The starting design was a nanobody (VHH) directed against a lipocalin-like domain-containing protein from Flavobacteriaceae.

Target sequence: MIQKLQKITTLLVLMMVLSGCTNNPEDYLEHLEGYWEIERVILNDGSTKEYSYNDTVDFISLEDSQTGIRKKMKPNFMGTFETSKDAENFTIKIENDSMNVYYKTPFDTWKETVLLATKNQLKVINKNNAIFLYKRYKPININ

Starting nanobody: QVQLQESGGGLVQPGGSLRLSCAASGTIIIFYDMGWYRQAPGKERELVASIKPSGRKKYAESVEGRFTISRDNVKNTLYLQMNSLKPEDTAMYYCRDDYDDSWGQGTQVTVSS

Computed backbone of the complex, before any changes:
Amino acid sequence: MIQKLQKITTLLVLMMVLSGCTNNPEDYLEHLEGYWEIERVILNDGSTKEYSYNDTVDFISLEDSQTGIRKKMKPNFMGTFETSKDAENFTIKIENDSMNVYYKTPFDTWKETVLLATKNQLKVINKNNAIFLYKRYKPININ
Amino acid sequence: QVQLQESGGGLVQPGGSLRLSCAASGTIIIFYDMGWYRQAPGKERELVASIKPSGRKKYAESVEGRFTISRDNVKNTLYLQMNSLKPEDTAMYYCRDDYDDSWGQGTQVTVSS
Repeated sequence: MIQKLQKITTLLVLMMVLSGCTNNPEDYLEHLEGYWEIERVILNDGSTKEYSYNDTVDFISLEDSQTGIRKKMKPNFMGTFETSKDAENFTIKIENDSMNVYYKTPFDTWKETVLLATKNQLKVINKNNAIFLYKRYKPININ
Repeated sequence: QVQLQESGGGLVQPGGSLRLSCAASGTIIIFYDMGWYRQAPGKERELVASIKPSGRKKYAESVEGRFTISRDNVKNTLYLQMNSLKPEDTAMYYCRDDYDDSWGQGTQVTVSS
């Protein structure tokens, strides 16, 4: 009886640890879309570049749970003005509990891994270990 | 400060229709996830419908095919068209800017014969 209770208690603790310690990459899908401003880039050597003002933002749109388009845009109150015709098509794959975003354009292909996607933050890392931190776009003149 | 004002609720018979409106100020709704939520007495608020900046929409299973979320970006107003209403749709309905912790006052929908 004591050994059975100890096994049950150990399983319960393990389940709590697993449930409480992981980010679920599928939850990132709920937050990936919308307008993002670059806030900071952290390079592989630890140096950083801060962005306090941006004329353009990244717009991310999903077509389904696995595919979408990313565009650089200049938003306004009534809608958006696109600054480039070059949309970046992407495919999302969840691989080894990581969300990978595979971009393809006529000129290039590359991958980024989503480290965090919340209501107000997007954090990605590229193959050169540069980390890109974005904040949710907030228009300067809302009123 | 984000302010949201719901309207369009009321008493309606089963099978009837209502259109809810949410006038927003202090935010620009096309840039954010916007949603309709409902709360019946003694229950937690639940998501009914949402719309993303791209225009992509999502519905609770219980309302899919009957309710339509939409927005008018010029008027900065969110809508919920509710068709084929059932007694179980009776609740207080709220709109929300999901990127701000703001809630509206709510509008009561009562479906009763």

Residues are numbered sequentially along each chain, not by an antibody scheme. The structures and binding effects described here, however plausible, were computed rather than measured.

All three binding loops met the target. In CDR1, I28 and F31 lay against a largely hydrophobic patch formed by target Y35, P75, F77, Y137, P139 and I142, while binder Y32 hydrogen-bonded to the target backbone. In CDR2, K52, S54 and R56 gathered around target E33, and binder P53 rested on target G34 and Y35. In CDR3, D98 and Y99 between them engaged target K119 and R136, and binder R96 placed its positive charge near that same lysine.

## Step 1: I30→L

Binder I30, in CDR1, only grazed target Y35 and G79. Swapping it for leucine was predicted to be harmless but no help, and the working design (the best so far) stayed unchanged. Leucine settled against target G79, apparently an even trade between two hydrophobic side chains of equal size.

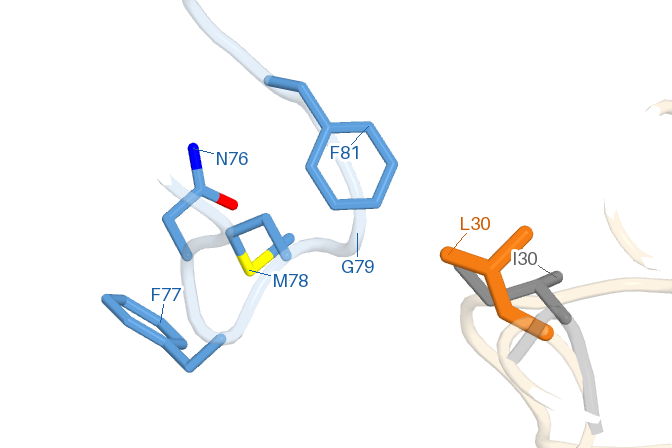
I30→L near target F77, G79 and F81, with the old side chain gray, the new one orange and target residues blue. The close-ups each come from a single predicted structure, whose polar contacts are dashed; the text goes by what most predictions agree on, which may be fewer bonds.

## Step 2: Y32→W

Tryptophan replaced CDR1 residue Y32, which leaned on target R136 and hydrogen-bonded to the backbone of target Y137. The swap was predicted to diminish binding greatly and was dropped. No reliable binding arrangement emerged. Tryptophan is larger and lacks the tyrosine hydroxyl, so it may have both crowded the site and forfeited the hydrogen bond.

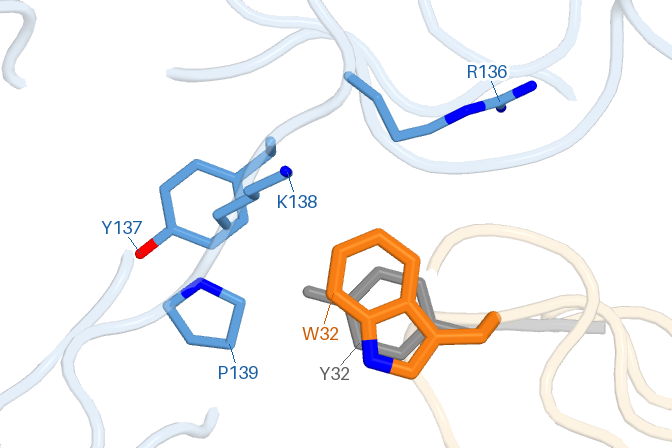
Y32→W beside target R136, Y137, K138 and P139.

## Step 3: S54→T

In CDR2, S54 formed a hydrogen bond with target E33. Threonine in its place was predicted to boost binding and entered the working design. It kept the bond and added close contact with target E33, F59 and S61, suggesting that its extra methyl group filled a small space beside the target strand. Elsewhere, binder G26 gained a backbone-to-backbone hydrogen bond with target N143.

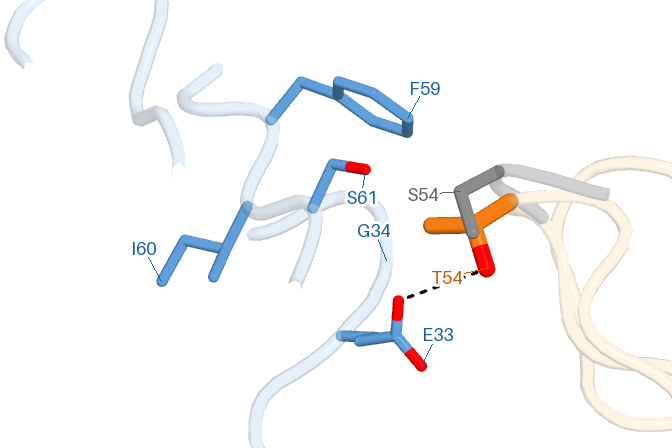
S54→T with target E33, F59 and S61.

## Step 4: D101→W

In the working design, CDR3 residue D101 formed a salt bridge with target K119. Its replacement by tryptophan was predicted to be very harmful, and aspartate stayed. The nanobody could no longer be placed with confidence, plausibly because a bulky neutral ring had displaced the lysine's charge partner.

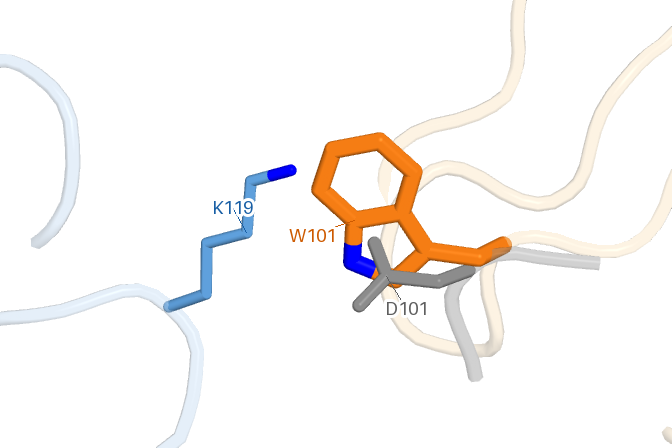
D101→W next to target K119.

## Step 5: G26→N + F31→I + T54→H

Before these swaps, binder G26 bonded to the backbone of target N143, binder F31 contacted target Y35, Y137 and P139, and binder T54 met target E33, F59 and S61. Together they were predicted to diminish binding sharply, and none was kept. The modelled complex was too uncertain to read, and this step alone could not divide the loss among the three.

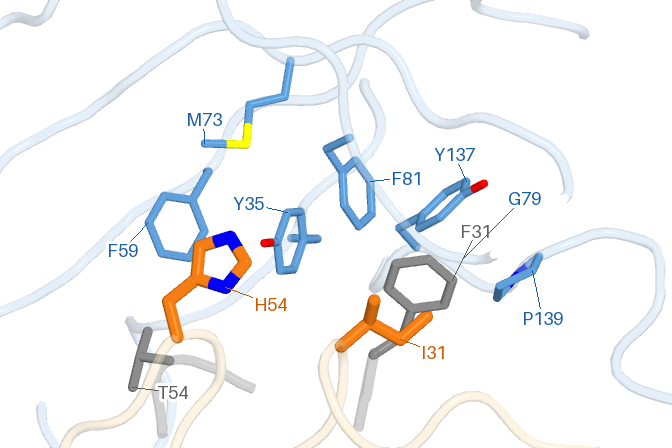
F31→I + T54→H among target Y35, F59, F81, Y137 and P139.

## Step 6: I30→M

Methionine replaced binder I30, still only loosely in touch with target Y35 and G79. This swap was predicted to be helpful and was carried forward. M30 lay against target F81, probably because its longer, flexible chain could reach an aromatic ring that isoleucine and leucine did not. The gain came despite the loss of the bond between binder G26 and target N143.

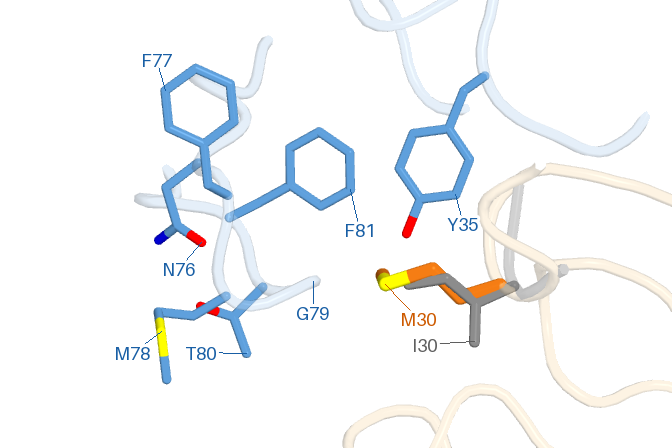
I30→M near target Y35, G79 and F81.

## Step 7: R56→P

CDR2 residue R56 lay along target E33, formed a salt bridge with it and hydrogen-bonded to the backbone of target L62. Proline here was predicted to be severely harmful and was rejected. No dependable complex resulted. Proline can supply neither polar interaction, and its rigid ring may also have distorted the loop.

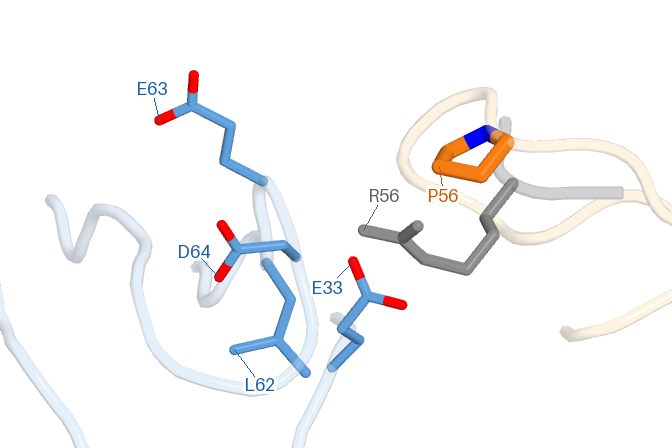
R56→P with target E33, L62 and E63.

## Step 8: D101→T

Binder D101, the charge partner of target K119, was exchanged for threonine. The swap was predicted to diminish binding markedly, so it was discarded. T101 made no lasting contact with the target. Since a small polar residue and a large aromatic one both fared badly here, loss of the negative charge was the likeliest common cause.

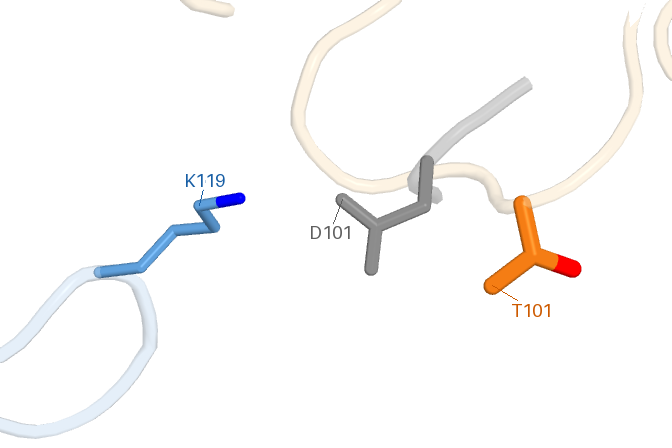
D101→T beside target K119.

## Step 9: K52→G

In CDR2, K52 rested on target E33 and held target E30 through a salt bridge and a hydrogen bond to its backbone. Reducing it to glycine was predicted to be harmful, and lysine was retained. G52 had no persistent target contact, consistent with the long, positive side chain having helped to hold this acidic surface.

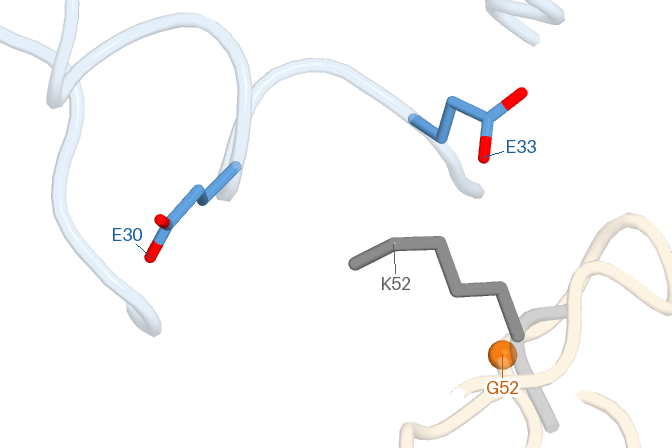
K52→G with target E30 and E33.

## Step 10: G26→T

Threonine replaced CDR1 residue G26, which by now only brushed target I142. This was predicted to diminish binding and was not adopted. T26 pressed against target I142, and binder Y32, D98 and Y99 gained contacts with target R136, K119 and K138, respectively. However, binder I28 lost target P139, and binder Y99 lost target N120 and R136. The nanobody seemed to have shifted, giving up more than it gained.

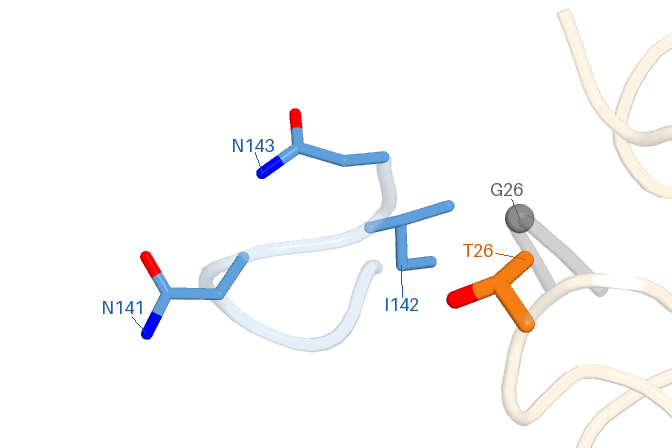
G26→T near target N141, I142 and N143, with the old binder laid onto the new pose.

## Step 11: F31→I

Binder F31 sat among target Y35, F81, Y137 and P139. Isoleucine, now introduced alone, was predicted to be highly harmful and was set aside. It touched the same four residues, and binder Y32 even regained contact with target R136, so the contacts did not explain the result. Branching close to the backbone may have suited the site poorly.

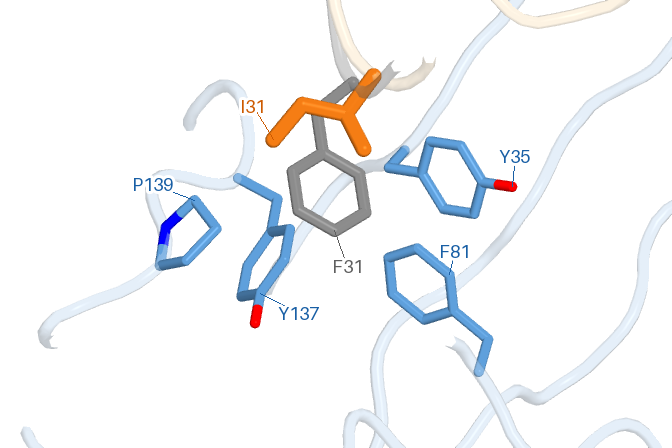
F31→I amid target Y35, F81, Y137 and P139.

## Step 12: G26→S

Serine took the place of binder G26 and its glancing contact with target I142. The swap was predicted to diminish binding steeply, leaving the working design as it was. S26 likewise only skimmed target I142. As with threonine, binder Y32 and D98 picked up target R136 and K119, while binder I28 lost target P139. Serine is the smaller of the two, so reduced backbone freedom seemed a likelier cause than bulk.

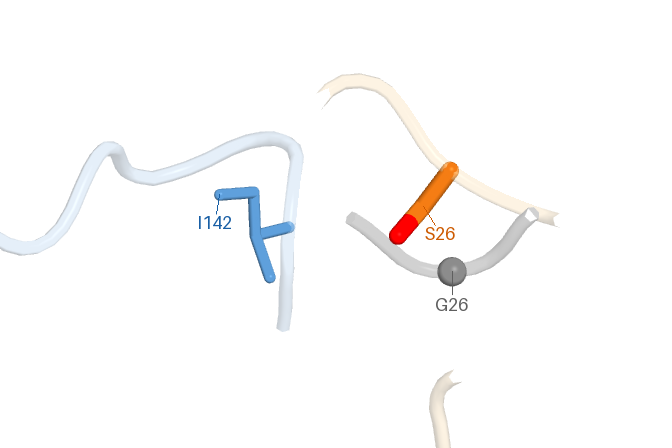
G26→S beside target I142, with the old binder superimposed on the new pose.

## Step 13: R56→I

Binder R56, engaged with target E33 and the backbone of target L62, was changed to isoleucine. The change was predicted to be very harmful and was dropped. The nanobody's position became uncertain, as it had with proline. This pointed to the loss of arginine's charge, reach and hydrogen bonding, beyond any effect peculiar to proline.

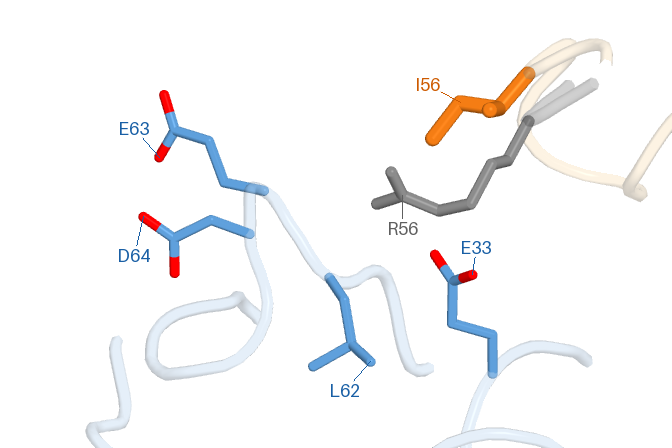
R56→I near target E33, L62 and E63.

## Step 14: T54→Y

Binder T54 hydrogen-bonded to target E33 and fitted against target F59 and S61. Tyrosine at this position was predicted to diminish binding severely, and threonine remained. No trustworthy placement was found. A space that accommodated one added methyl group was probably too tight for an aromatic ring.

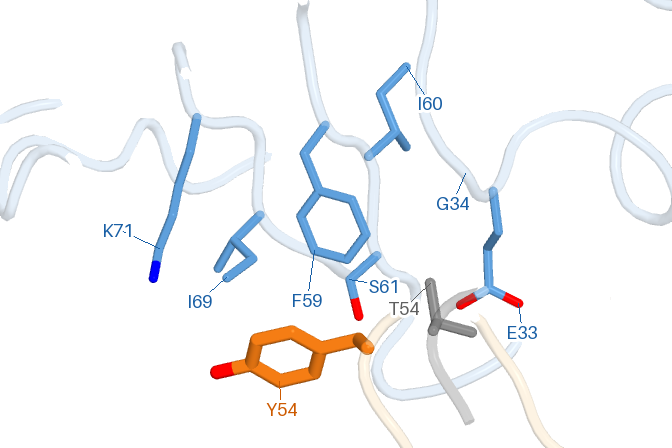
T54→Y with target E33, F59, S61 and K71.

## Step 15: M30→N

Asparagine replaced binder M30, which rested on target F81. The swap was predicted to be strongly harmful and was not kept. N30 made only faint contact with target Y35, while binder F31 gained contact with target G79. A shorter, polar amide was presumably a poor substitute on this hydrophobic patch.

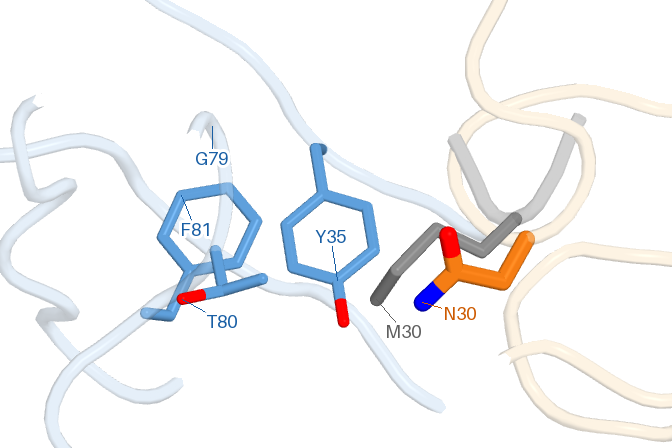
M30→N near target Y35, G79 and F81.

## Step 16: I28→L + Y32→I + T54→H

These swaps altered binder I28, which touched target P139; binder Y32, bonded to the backbone of target Y137; and binder T54, set against target E33, F59 and S61. The combination was predicted to diminish binding greatly and was rejected. It gave no credible complex. Losing the hydroxyls at binder positions 32 and 54 could have contributed, but none of these swaps was tested alone.

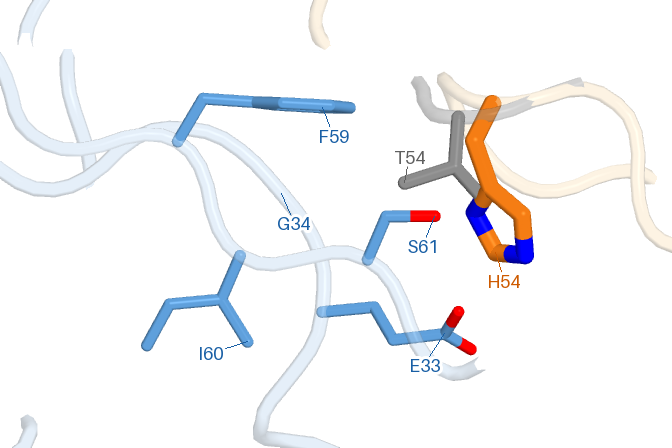
T54→H beside target E33, F59 and S61.

## Step 17: F31→L + Y99→T + D100→S

Binder F31 contacted target Y35, F81, Y137 and P139. In CDR3, Y99 lay against target N120 and R136, while binder D100 had no stable target partner. The three swaps together were predicted to boost binding, and all joined the working design.

L31 kept all four partners, T99 retained only target R136, and S100 still made no steady contact. These contacts did not account for the gain, and no single swap could be credited. Leucine was at least tolerated in this company, unlike isoleucine alone, which hinted that side-chain shape mattered at binder position 31.

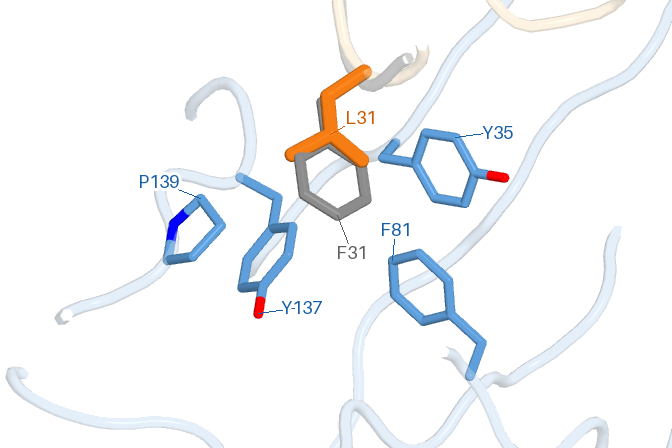
F31→L amid target Y35, F81, Y137 and P139.

## Step 18: G26→D

Binder G26, in marginal contact with target I142, was swapped for aspartate. This was predicted to be harmful, and glycine stayed. D26 found no consistent partner on the target. As with threonine and serine, adding a side chain may have restricted a loop shape that glycine allowed.

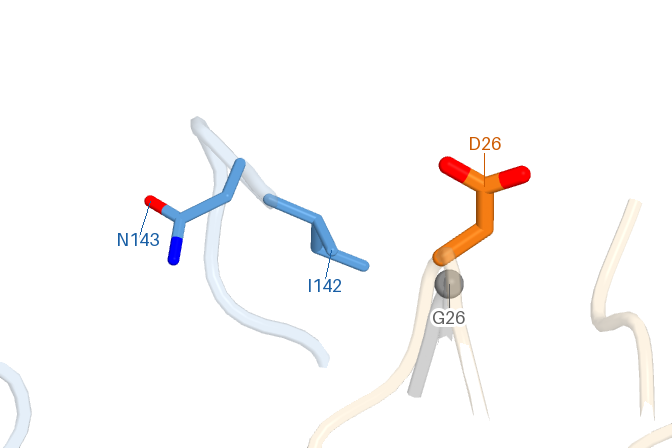
G26→D near target I142 and N143.

## The final design

The best design was the one from step 17, carrying I30→M + F31→L + S54→T + Y99→T + D100→S. It was predicted to bind far better than the starting nanobody, and its interface was modelled with confidence.

Final sequence: QVQLQESGGGLVQPGGSLRLSCAASGTIIMLYDMGWYRQAPGKERELVASIKPTGRKKYAESVEGRFTISRDNVKNTLYLQMNSLKPEDTAMYYCRDDTSDSWGQGTQVTVSS

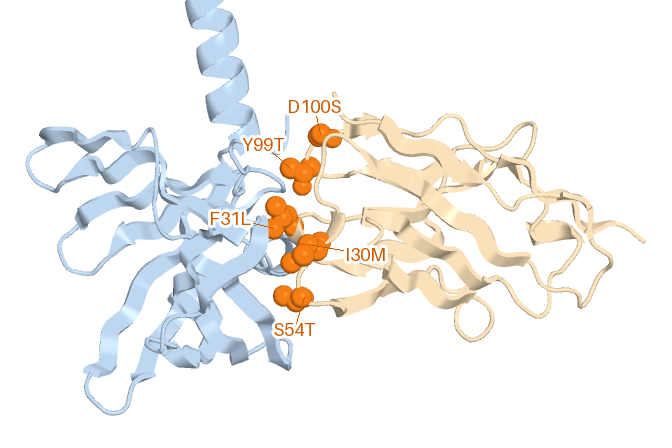
The whole final complex, with the target pale blue, the binder pale orange and side chains that differ from the start as orange spheres.

## What the predictions favored

On the target's hydrophobic patch, the predictions favored nonpolar CDR1 side chains of suitable reach and shape. Binder I28 covered target P139 and I142, binder M30 reached target F81, and leucine or phenylalanine at binder position 31 fitted among target Y35, F81, Y137 and P139. Binder Y32 supplied a hydrogen bond to the target backbone, and glycine was preferred at binder position 26 despite making little contact.

On the acidic surface, they favored positive and hydrogen-bonding CDR2 residues: K52, a compact T54 and R56 around target E33, with binder K58 forming a salt bridge to target E30 in the final model. In CDR3, they favored a negative charge at position 101 to pair with target K119, while position 99 did not need to be aromatic in the final combination.

The binder changes they disfavored were removing the charges at 52, 56 or 101, placing larger rings at 32 or 54, putting a short polar residue at 30 or isoleucine at 31, and adding a side chain at 26.